# Designing an antibody against a DUF4440 protein

The target was a DUF4440 domain-containing protein from Comamonadaceae, and the binder was an antibody Fv.

Target sequence: MGTPLTPERVLQWEQRRRDAMLAGDAAALRELISGQVIYVHSSATRDTRDSYLKKISTGALRYLHLVLSDMQVQMVEGAALVTGRMQATVSRDGKEIPVRSAFLTVWVPEHGVWRLRAHQGTPVND

Starting design: VH: QVQLVQSGAEVKKPGSSVKVSCKASGYIDRNAFTHWVRQAPGQGLEWIGWIIAAVDLDEYNEKFKGKATITADESTNTAYMELSSLRSEDTAVYYCARSRKGFGLRYWGQGTLVTVSS VL: DIQMTQSPSTLSASVGDRVTITCRSSQSLREGNGFNRLEWYQQKPGKAPKLLIYKGSTLQSGVPARFSGSGSGTEFTLTISSLQPDDFATYYCFQNYGDRHTFGQGTKVEVK

This is the structural model for those sequences.
Amino acid sequence: MGTPLTPERVLQWEQRRRDAMLAGDAAALRELISGQVIYVHSSATRDTRDSYLKKISTGALRYLHLVLSDMQVQMVEGAALVTGRMQATVSRDGKEIPVRSAFLTVWVPEHGVWRLRAHQGTPVND
Amino acid sequence: QVQLVQSGAEVKKPGSSVKVSCKASGYIDRNAFTHWVRQAPGQGLEWIGWIIAAVDLDEYNEKFKGKATITADESTNTAYMELSSLRSEDTAVYYCARSRKGFGLRYWGQGTLVTVSS
Amino acid sequence: DIQMTQSPSTLSASVGDRVTITCRSSQSLREGNGFNRLEWYQQKPGKAPKLLIYKGSTLQSGVPARFSGSGSGTEFTLTISSLQPDDFATYYCFQNYGDRHTFGQGTKVEVK
């Protein structure tokens, strides 16, 4: 049994995810994201890991500005749940789009490595 | 700098297959695309497809789906393109090329001539 | 797939001439950050193509300043301000918008 999983370590995974998204680093994102991920954007569009990474790699989806805030972590048996807020500017299909959402992510262990298993964004109007 | 070295020219009979290699050396960007491009004699450039080895993703020109298979081995920094069911129309020079972050084919291999004749 | 059409197919010119090559796409190549997913390549017989311009108008390092790219959206132009002997070649536009990419048919620039 290694070092116990803590909320602080989960927030480090969220930071790596944010940094990789902003950098367009598909290889880093592939290491963080489960091959079985359920990924739902705040627009209600769904991606698989492969379709999401293809958008990142080709530049069909680019994060021009990205802040994750107000994150709370709940540790449960076999998973970590994160809620938070995302504020971003994305380039998608030739348009700059402001995005503000509340998100939920779920992280699970896969063969000893923790990976993003689910993401759901919900648009917010503040 | 990146250098791309391709395997040598091939002479093949119709109906056979060929596998061309493209080895990269120098600075390696794990998010770089490796592209394959062909040019039949006296003709223009045709894009065949790309692969990103570290992401295990590829994409093809629809014309070449079922004809070309692009693979890569990240551990040897080598990409491959296999052409199946060769016909005389597949006679061309085949190039590999690399782009960084989805734009600019800055590095090109020397080209591989594949000649298909009976 | 995005269609790419170059004009003219062949252009006869003399050293010192201003040369203009046009490329049209079947849909906009403009990114949300203002860049265009359009590149220009030069190819000489028996050699691999060479990148001249990317993002529509950005000159690749080592390419002479007489080359320039302009245009946006669906119409793009490669200009050679004063043609040199080394510039007789075939020129291709290339779109890399999204997943699947397309070369134009090419424009051969030959001595008059």

Residues were numbered sequentially along each chain, not by an antibody scheme. The site on the target included helical stretches around Ala23 to Glu31 and Asp50 to Thr58, a strand carrying Arg62 and Leu64, and a loop with flanking strand residues from Ser91 to Glu96. All structures and binding effects here were predicted by computation, not measured in a laboratory.

## The loops around target Thr58 and Gly94

The first mutant combined heavy-chain Asn31 to Gly, heavy-chain Lys101 to Asp and light-chain Gly32 to Tyr. Asn31 had hydrogen-bonded to target Asp25 and the backbone of Ala26 and Ala27, Lys101 had grazed target Ser57, and Gly32 had shared a backbone hydrogen bond with target Gly94. What these substitutions did to predicted binding was weaken it greatly. No reliable pose emerged, so the loss could not be assigned to any one of them.

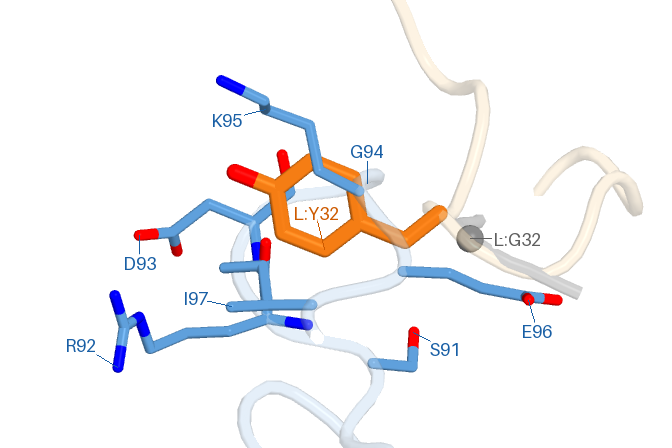
Light-chain Gly32 to Tyr, overlaid on the earlier pose near target Ser91 to Ile97, with the old side chain gray, the new one orange and target residues blue. These views use one predicted model apiece and draw its polar contacts as dashes; the text goes by what most predictions agree on, which may be fewer bonds.

Heavy-chain Lys101 to Val changed only the residue that had grazed target Ser57. With it applied, predicted binding was enhanced, and this mutant became the working design. Val101 packed against target Thr58, and heavy-chain Arg100 gained a hydrogen bond to the backbone of target Ala23, although light-chain Gly32 lost its bond to target Gly94. A compact nonpolar side chain probably suited the threonine's methyl group better than a long charged one.

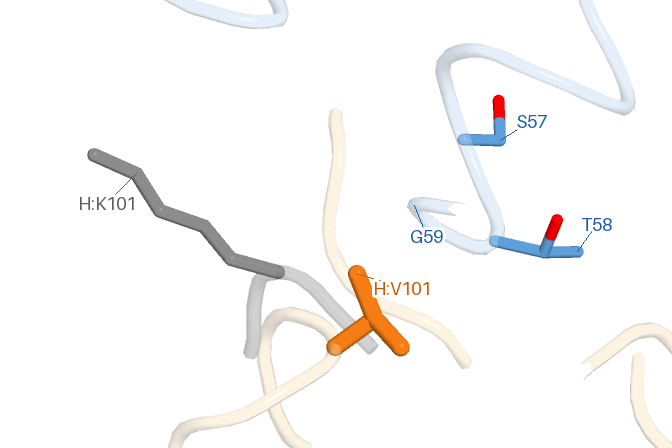
Heavy-chain Lys101 to Val, beside target Ser57, Thr58 and Gly59.

Heavy-chain Phe33 to Gln replaced a ring that lay against target Ser57 and Thr58. Relative to the working design, computed binding deteriorated sharply. Glutamine only brushed those residues, suggesting that a flexible amide could not replace the broad aromatic face.

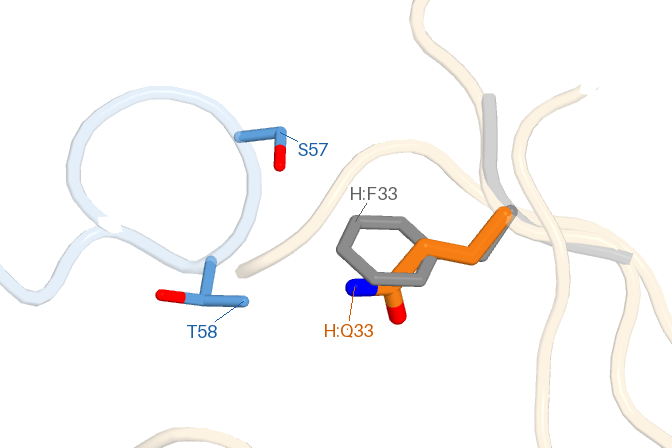
Heavy-chain Phe33 to Gln, beside target Ser57 and Thr58.

## Light-chain CDR1 and the target strands

Light-chain Gly32 to Ala altered a residue whose backbone now hydrogen-bonded to target Ser91. In the prediction, it seemed neutral for binding and was not kept. Alanine lost that bond but packed against target Gly94 and Lys95, perhaps an even trade.

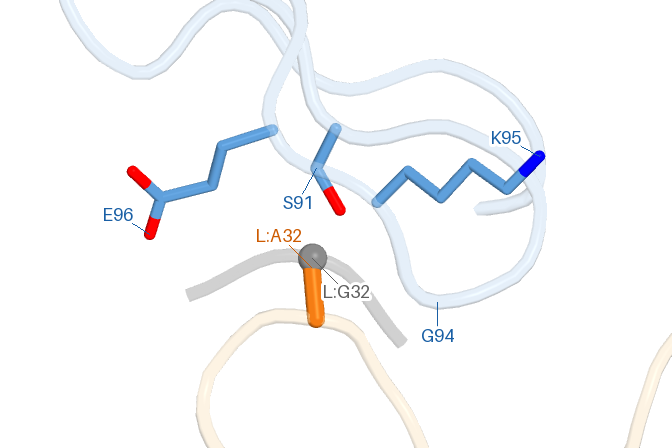
Light-chain Gly32 to Ala, near target Ser91, Gly94, Lys95 and Glu96.

The next mutant joined light-chain Gly32 to Ala with light-chain Asn33 to Glu and heavy-chain Ser99 to Ala. Gly32 had bonded to target Ser91, Asn33 had rested on target Leu64, and Ser99 had made no lasting target contact. The effect on predicted binding was to strengthen it, and all three substitutions entered the working design.

Glu33 kept the Leu64 contact and formed a salt bridge with target Arg62, while Ala32 lay against target Lys95 and Glu96. Ala99 still had no steady partner on the target. Light-chain Phe35 gained packing against Arg62, and light-chain Arg37 lost its hydrogen bond to the backbone of target Thr58. The new charge pair was a plausible source of the gain, but no mutant isolated it.

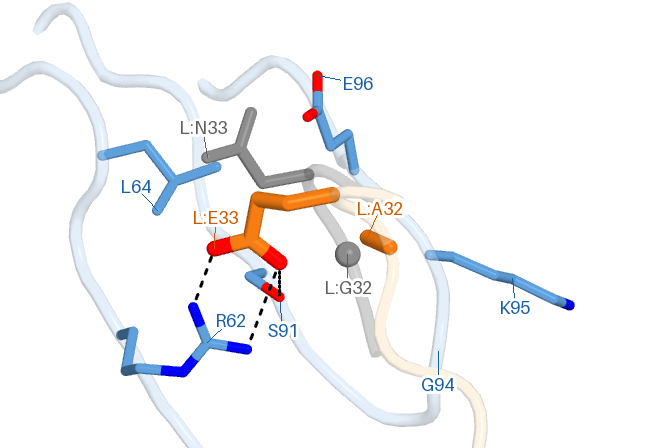
Light-chain Gly32 to Ala and Asn33 to Glu, near target Arg62, Leu64, Lys95 and Glu96.

## Around target Ala26 and Arg62

Heavy-chain Asn31 to Met replaced the amide that bonded to target Asp25 and the backbone of Ala26 and Ala27. With methionine in place, modelled binding was greatly reduced. It only skimmed target Ala26, Ala27 and Ser57. Heavy-chain Arg30 lost its hold on target Ala27 and Glu31, and heavy-chain Trp50 left target Lys54, although heavy-chain Asp58 gained a backbone hydrogen bond to that lysine. The position apparently needed a short polar group that could bond to the start of the helix.

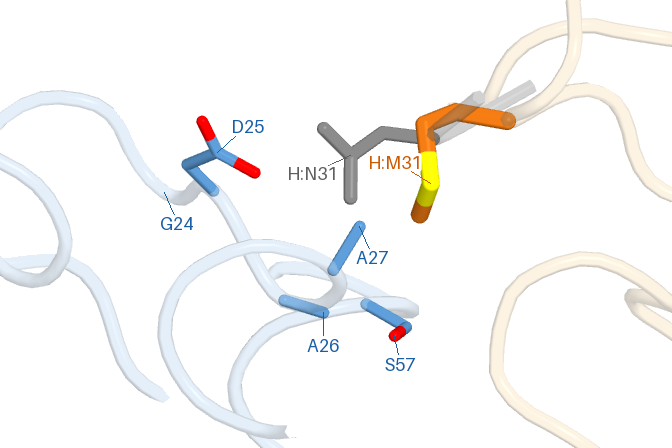
Heavy-chain Asn31 to Met, near target Asp25, Ala26, Ala27 and Ser57.

Light-chain Arg37 to Gln removed a positive charge close to the likewise positive target Arg62. Against the working design, predicted binding deteriorated severely. Glutamine found no stable target contact, and light-chain Phe35 lost its packing against Arg62. Arg37 may have held the loop in shape, a role that outweighed any repulsion.

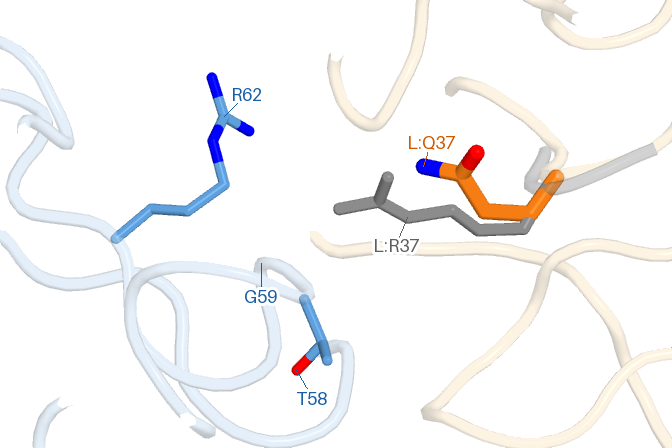
Light-chain Arg37 to Gln, near target Thr58, Gly59 and Arg62.

Heavy-chain Val55 to Asn changed a residue that nestled against target Ala26, Ala27 and Arg30 and bonded to that arginine through its backbone. This seemed to hurt computed binding badly. Asparagine still touched Ala26 and Arg30 but lost Ala27 and the hydrogen bond, and heavy-chain Asn31 stopped packing against target Asp25. The alanine patch probably favored a nonpolar partner.

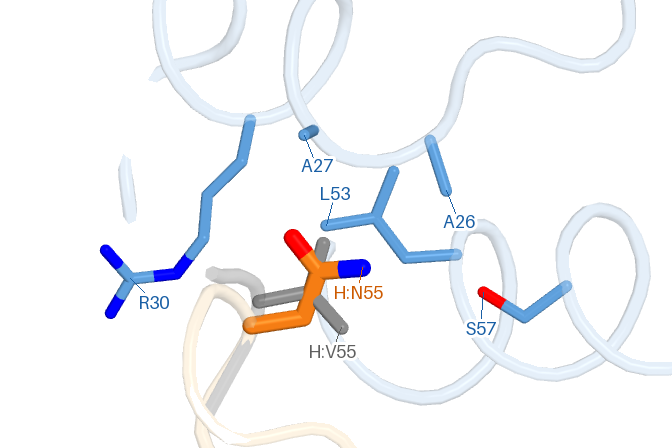
Heavy-chain Val55 to Asn, near target Ala26, Ala27 and Arg30.

## Target Ser57, Thr58 and their surroundings

Heavy-chain Phe33 to Gln recurred, now in the updated working design, where the ring still covered target Ser57 and Thr58. What it did to predicted binding was weaken it. Glutamine again made only glancing contact, and a new backbone hydrogen bond from heavy-chain Asp58 to target Lys54 apparently did not compensate.

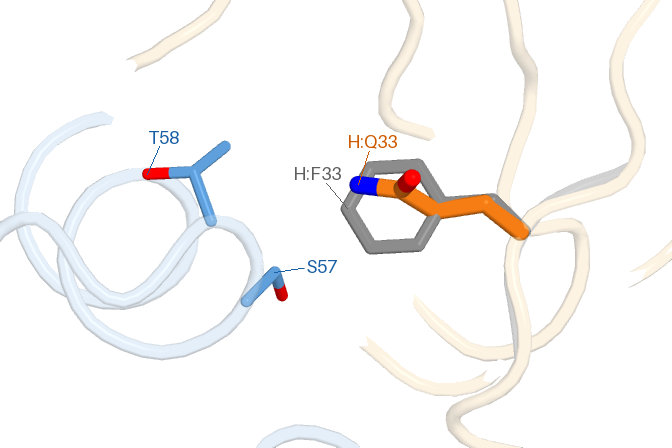
Heavy-chain Phe33 to Gln, with target Ser57 and Thr58.

Another mutant combined heavy-chain Phe33 to Tyr, heavy-chain Glu59 to Met and light-chain Glu31 to Lys. Phe33 had covered target Ser57 and Thr58, while the glutamates had formed salt bridges with target Lys54 and Arg62, respectively. With these applied, expected binding was greatly reduced. The complex could not be modelled with confidence, so the removal of acidic partners was only a possible explanation.

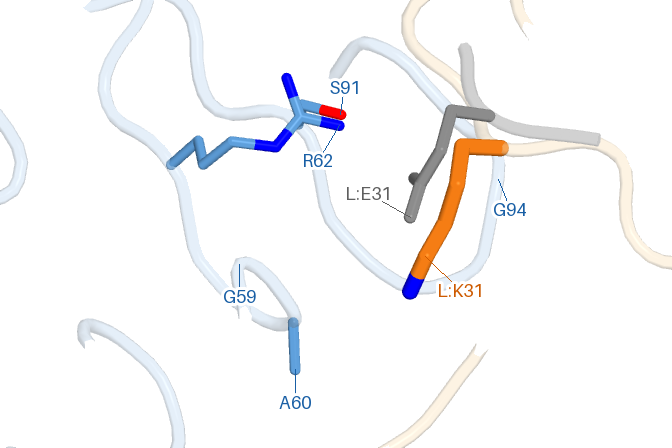
Light-chain Glu31 to Lys, overlaid on the earlier pose near target Gly59, Arg62 and Ser91.

Heavy-chain Val101 to Pro exchanged a residue packed against target Thr58. Relative to the working design, predicted binding persisted about unchanged, and valine stayed. Proline preserved the Thr58 contact, which may have sufficed, although heavy-chain Val55 lost target Ala27 and heavy-chain Arg100 lost its bond to target Ala23.

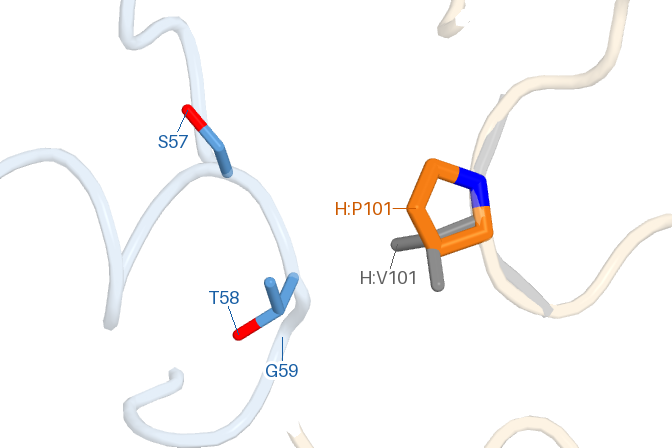
Heavy-chain Val101 to Pro, beside target Ser57, Thr58 and Gly59.

Heavy-chain Phe33 to Tyr, this time alone, added a hydroxyl to the ring lying on target Ser57 and Thr58. It seemed to hurt modelled binding severely. Tyrosine scarcely touched either residue, suggesting that the hydroxyl could not fit without displacing the ring.

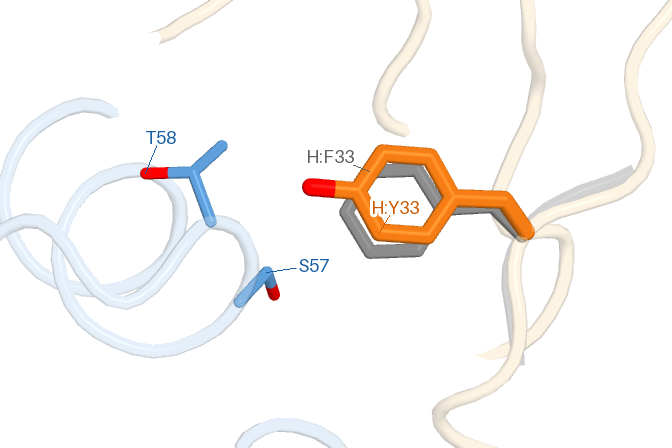
Heavy-chain Phe33 to Tyr, beside target Ser57 and Thr58.

Heavy-chain Ile52 to Phe came with light-chain Arg30 to Gln and Arg37 to Leu. Ile52 had brushed target Ser57, Arg30 had brushed target Gly94, and Arg37 had sat near target Arg62. Their joint effect on computed binding was to weaken it greatly. There was no dependable pose to interpret, though the earlier replacement of Arg37 made that position a suspect.

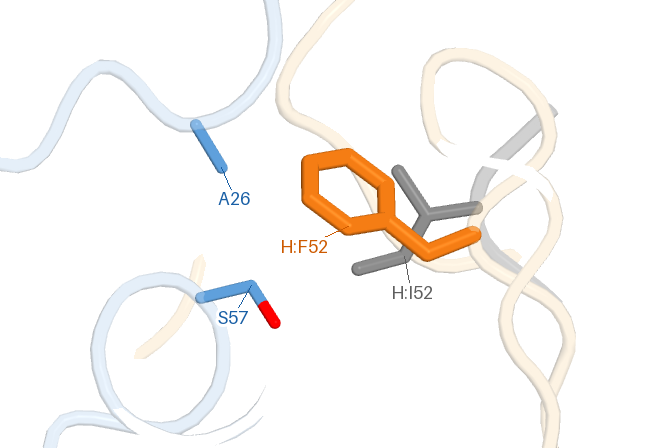
Heavy-chain Ile52 to Phe, near target Ala26 and Ser57.

Heavy-chain Phe33 to Ser put a small polar group where the ring met target Ser57 and Thr58. With serine there, predicted binding was reduced. It made no lasting target contact, probably being too short. Heavy-chain Val55 also lost target Ala27, while heavy-chain Asp58 gained a backbone hydrogen bond to target Lys54.

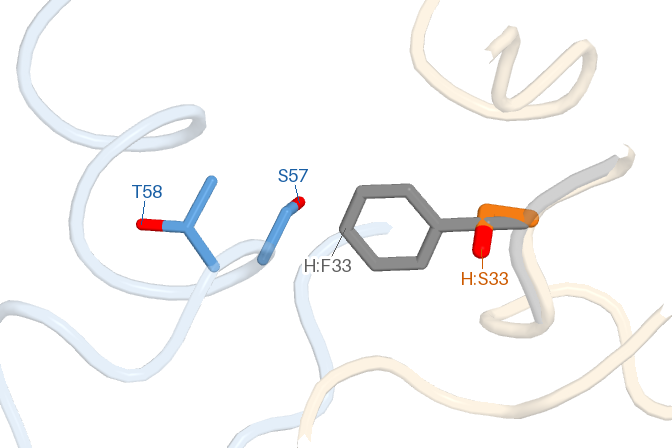
Heavy-chain Phe33 to Ser, beside target Ser57 and Thr58.

Heavy-chain Phe33 to Arg was combined with light-chain Glu33 to Gly and Asp99 to Gly. Phe33 had rested on target Ser57 and Thr58, Glu33 had engaged target Arg62 and Leu64, and Asp99 had packed and formed a salt bridge with target Lys54. Compared with the working design, modelled binding deteriorated steeply. No trustworthy pose resulted, but losing the ring while making the binder more positive near basic target residues was a plausible cause.

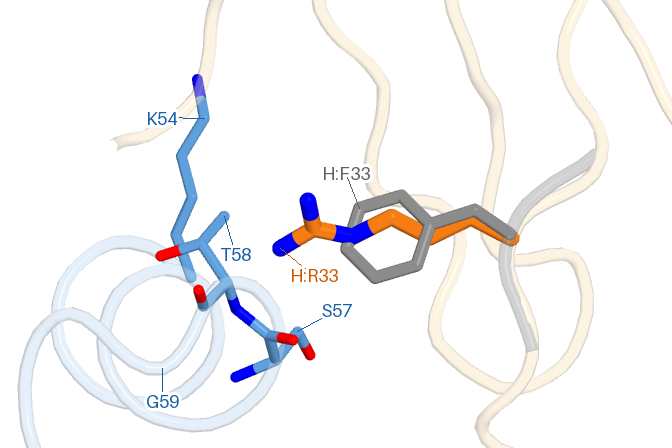
Heavy-chain Phe33 to Arg, overlaid on the earlier pose near target Lys54, Ser57 and Thr58.

Heavy-chain Thr34 to Ala and Val101 to Pro accompanied light-chain Tyr97 to Lys. Thr34 had lacked a steady target contact, Val101 had packed against target Thr58, and Tyr97 had grazed target Asp93 and Gly94. The combination seemed neutral for predicted binding and was not carried forward. Ala34 and Lys97 made no lasting target contact, and Pro101 only skimmed target Ser57 and Thr58. Heavy-chain Arg100 lost its bond to target Ala23, and light-chain Phe35 left target Arg62. The contacts did not explain why these losses were tolerated.

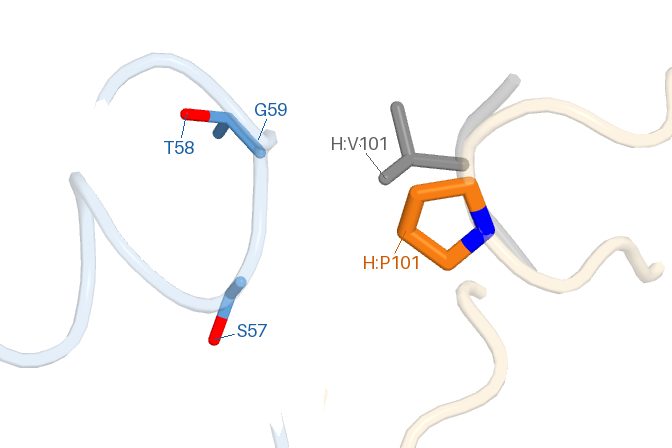
Heavy-chain Val101 to Pro, with target Ser57, Thr58 and Gly59.

## The whole interface

The best design carried heavy-chain Ser99 to Ala and Lys101 to Val, with light-chain Gly32 to Ala and Asn33 to Glu. It was predicted to bind better than the starting design, and its interface was modelled with confidence.

Final design: VH: QVQLVQSGAEVKKPGSSVKVSCKASGYIDRNAFTHWVRQAPGQGLEWIGWIIAAVDLDEYNEKFKGKATITADESTNTAYMELSSLRSEDTAVYYCARARVGFGLRYWGQGTLVTVSS VL: DIQMTQSPSTLSASVGDRVTITCRSSQSLREAEGFNRLEWYQQKPGKAPKLLIYKGSTLQSGVPARFSGSGSGTEFTLTISSLQPDDFATYYCFQNYGDRHTFGQGTKVEVK

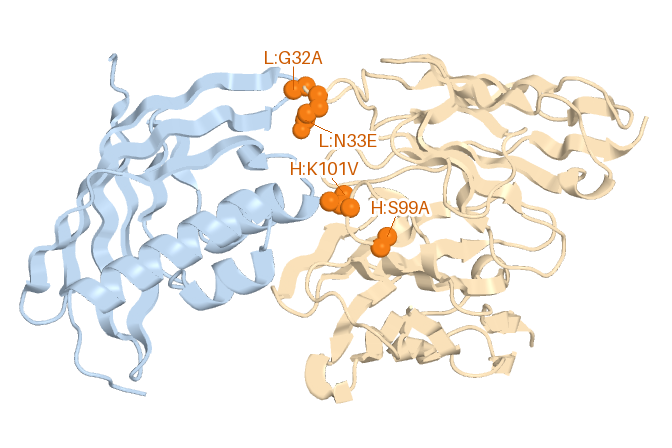
The final complex, with the target pale blue, the binder pale orange and side chains that differed from the start as orange spheres.

On the target helices, the predictions favored closely fitted nonpolar groups: phenylalanine at heavy-chain 33 over target Ser57 and Thr58, valine or proline at heavy-chain 101 beside Thr58, and valine at heavy-chain 55 against target Ala26 and Ala27. Heavy-chain 31 did best with the hydrogen-bonding amide of asparagine. Heavy-chain Arg30, Trp50 and Leu57 also lined the interface but were never varied.

The favored design set light-chain Glu31 and Glu33 against target Arg62, and heavy-chain Glu59 and light-chain Asp99 against target Lys54, although none of these acids was tested alone. The predictions argued against combinations that removed them, against a polar amide at heavy-chain 55, and against replacing heavy-chain Phe33 even with tyrosine. They also favored keeping light-chain Arg37, despite the like charge beside it.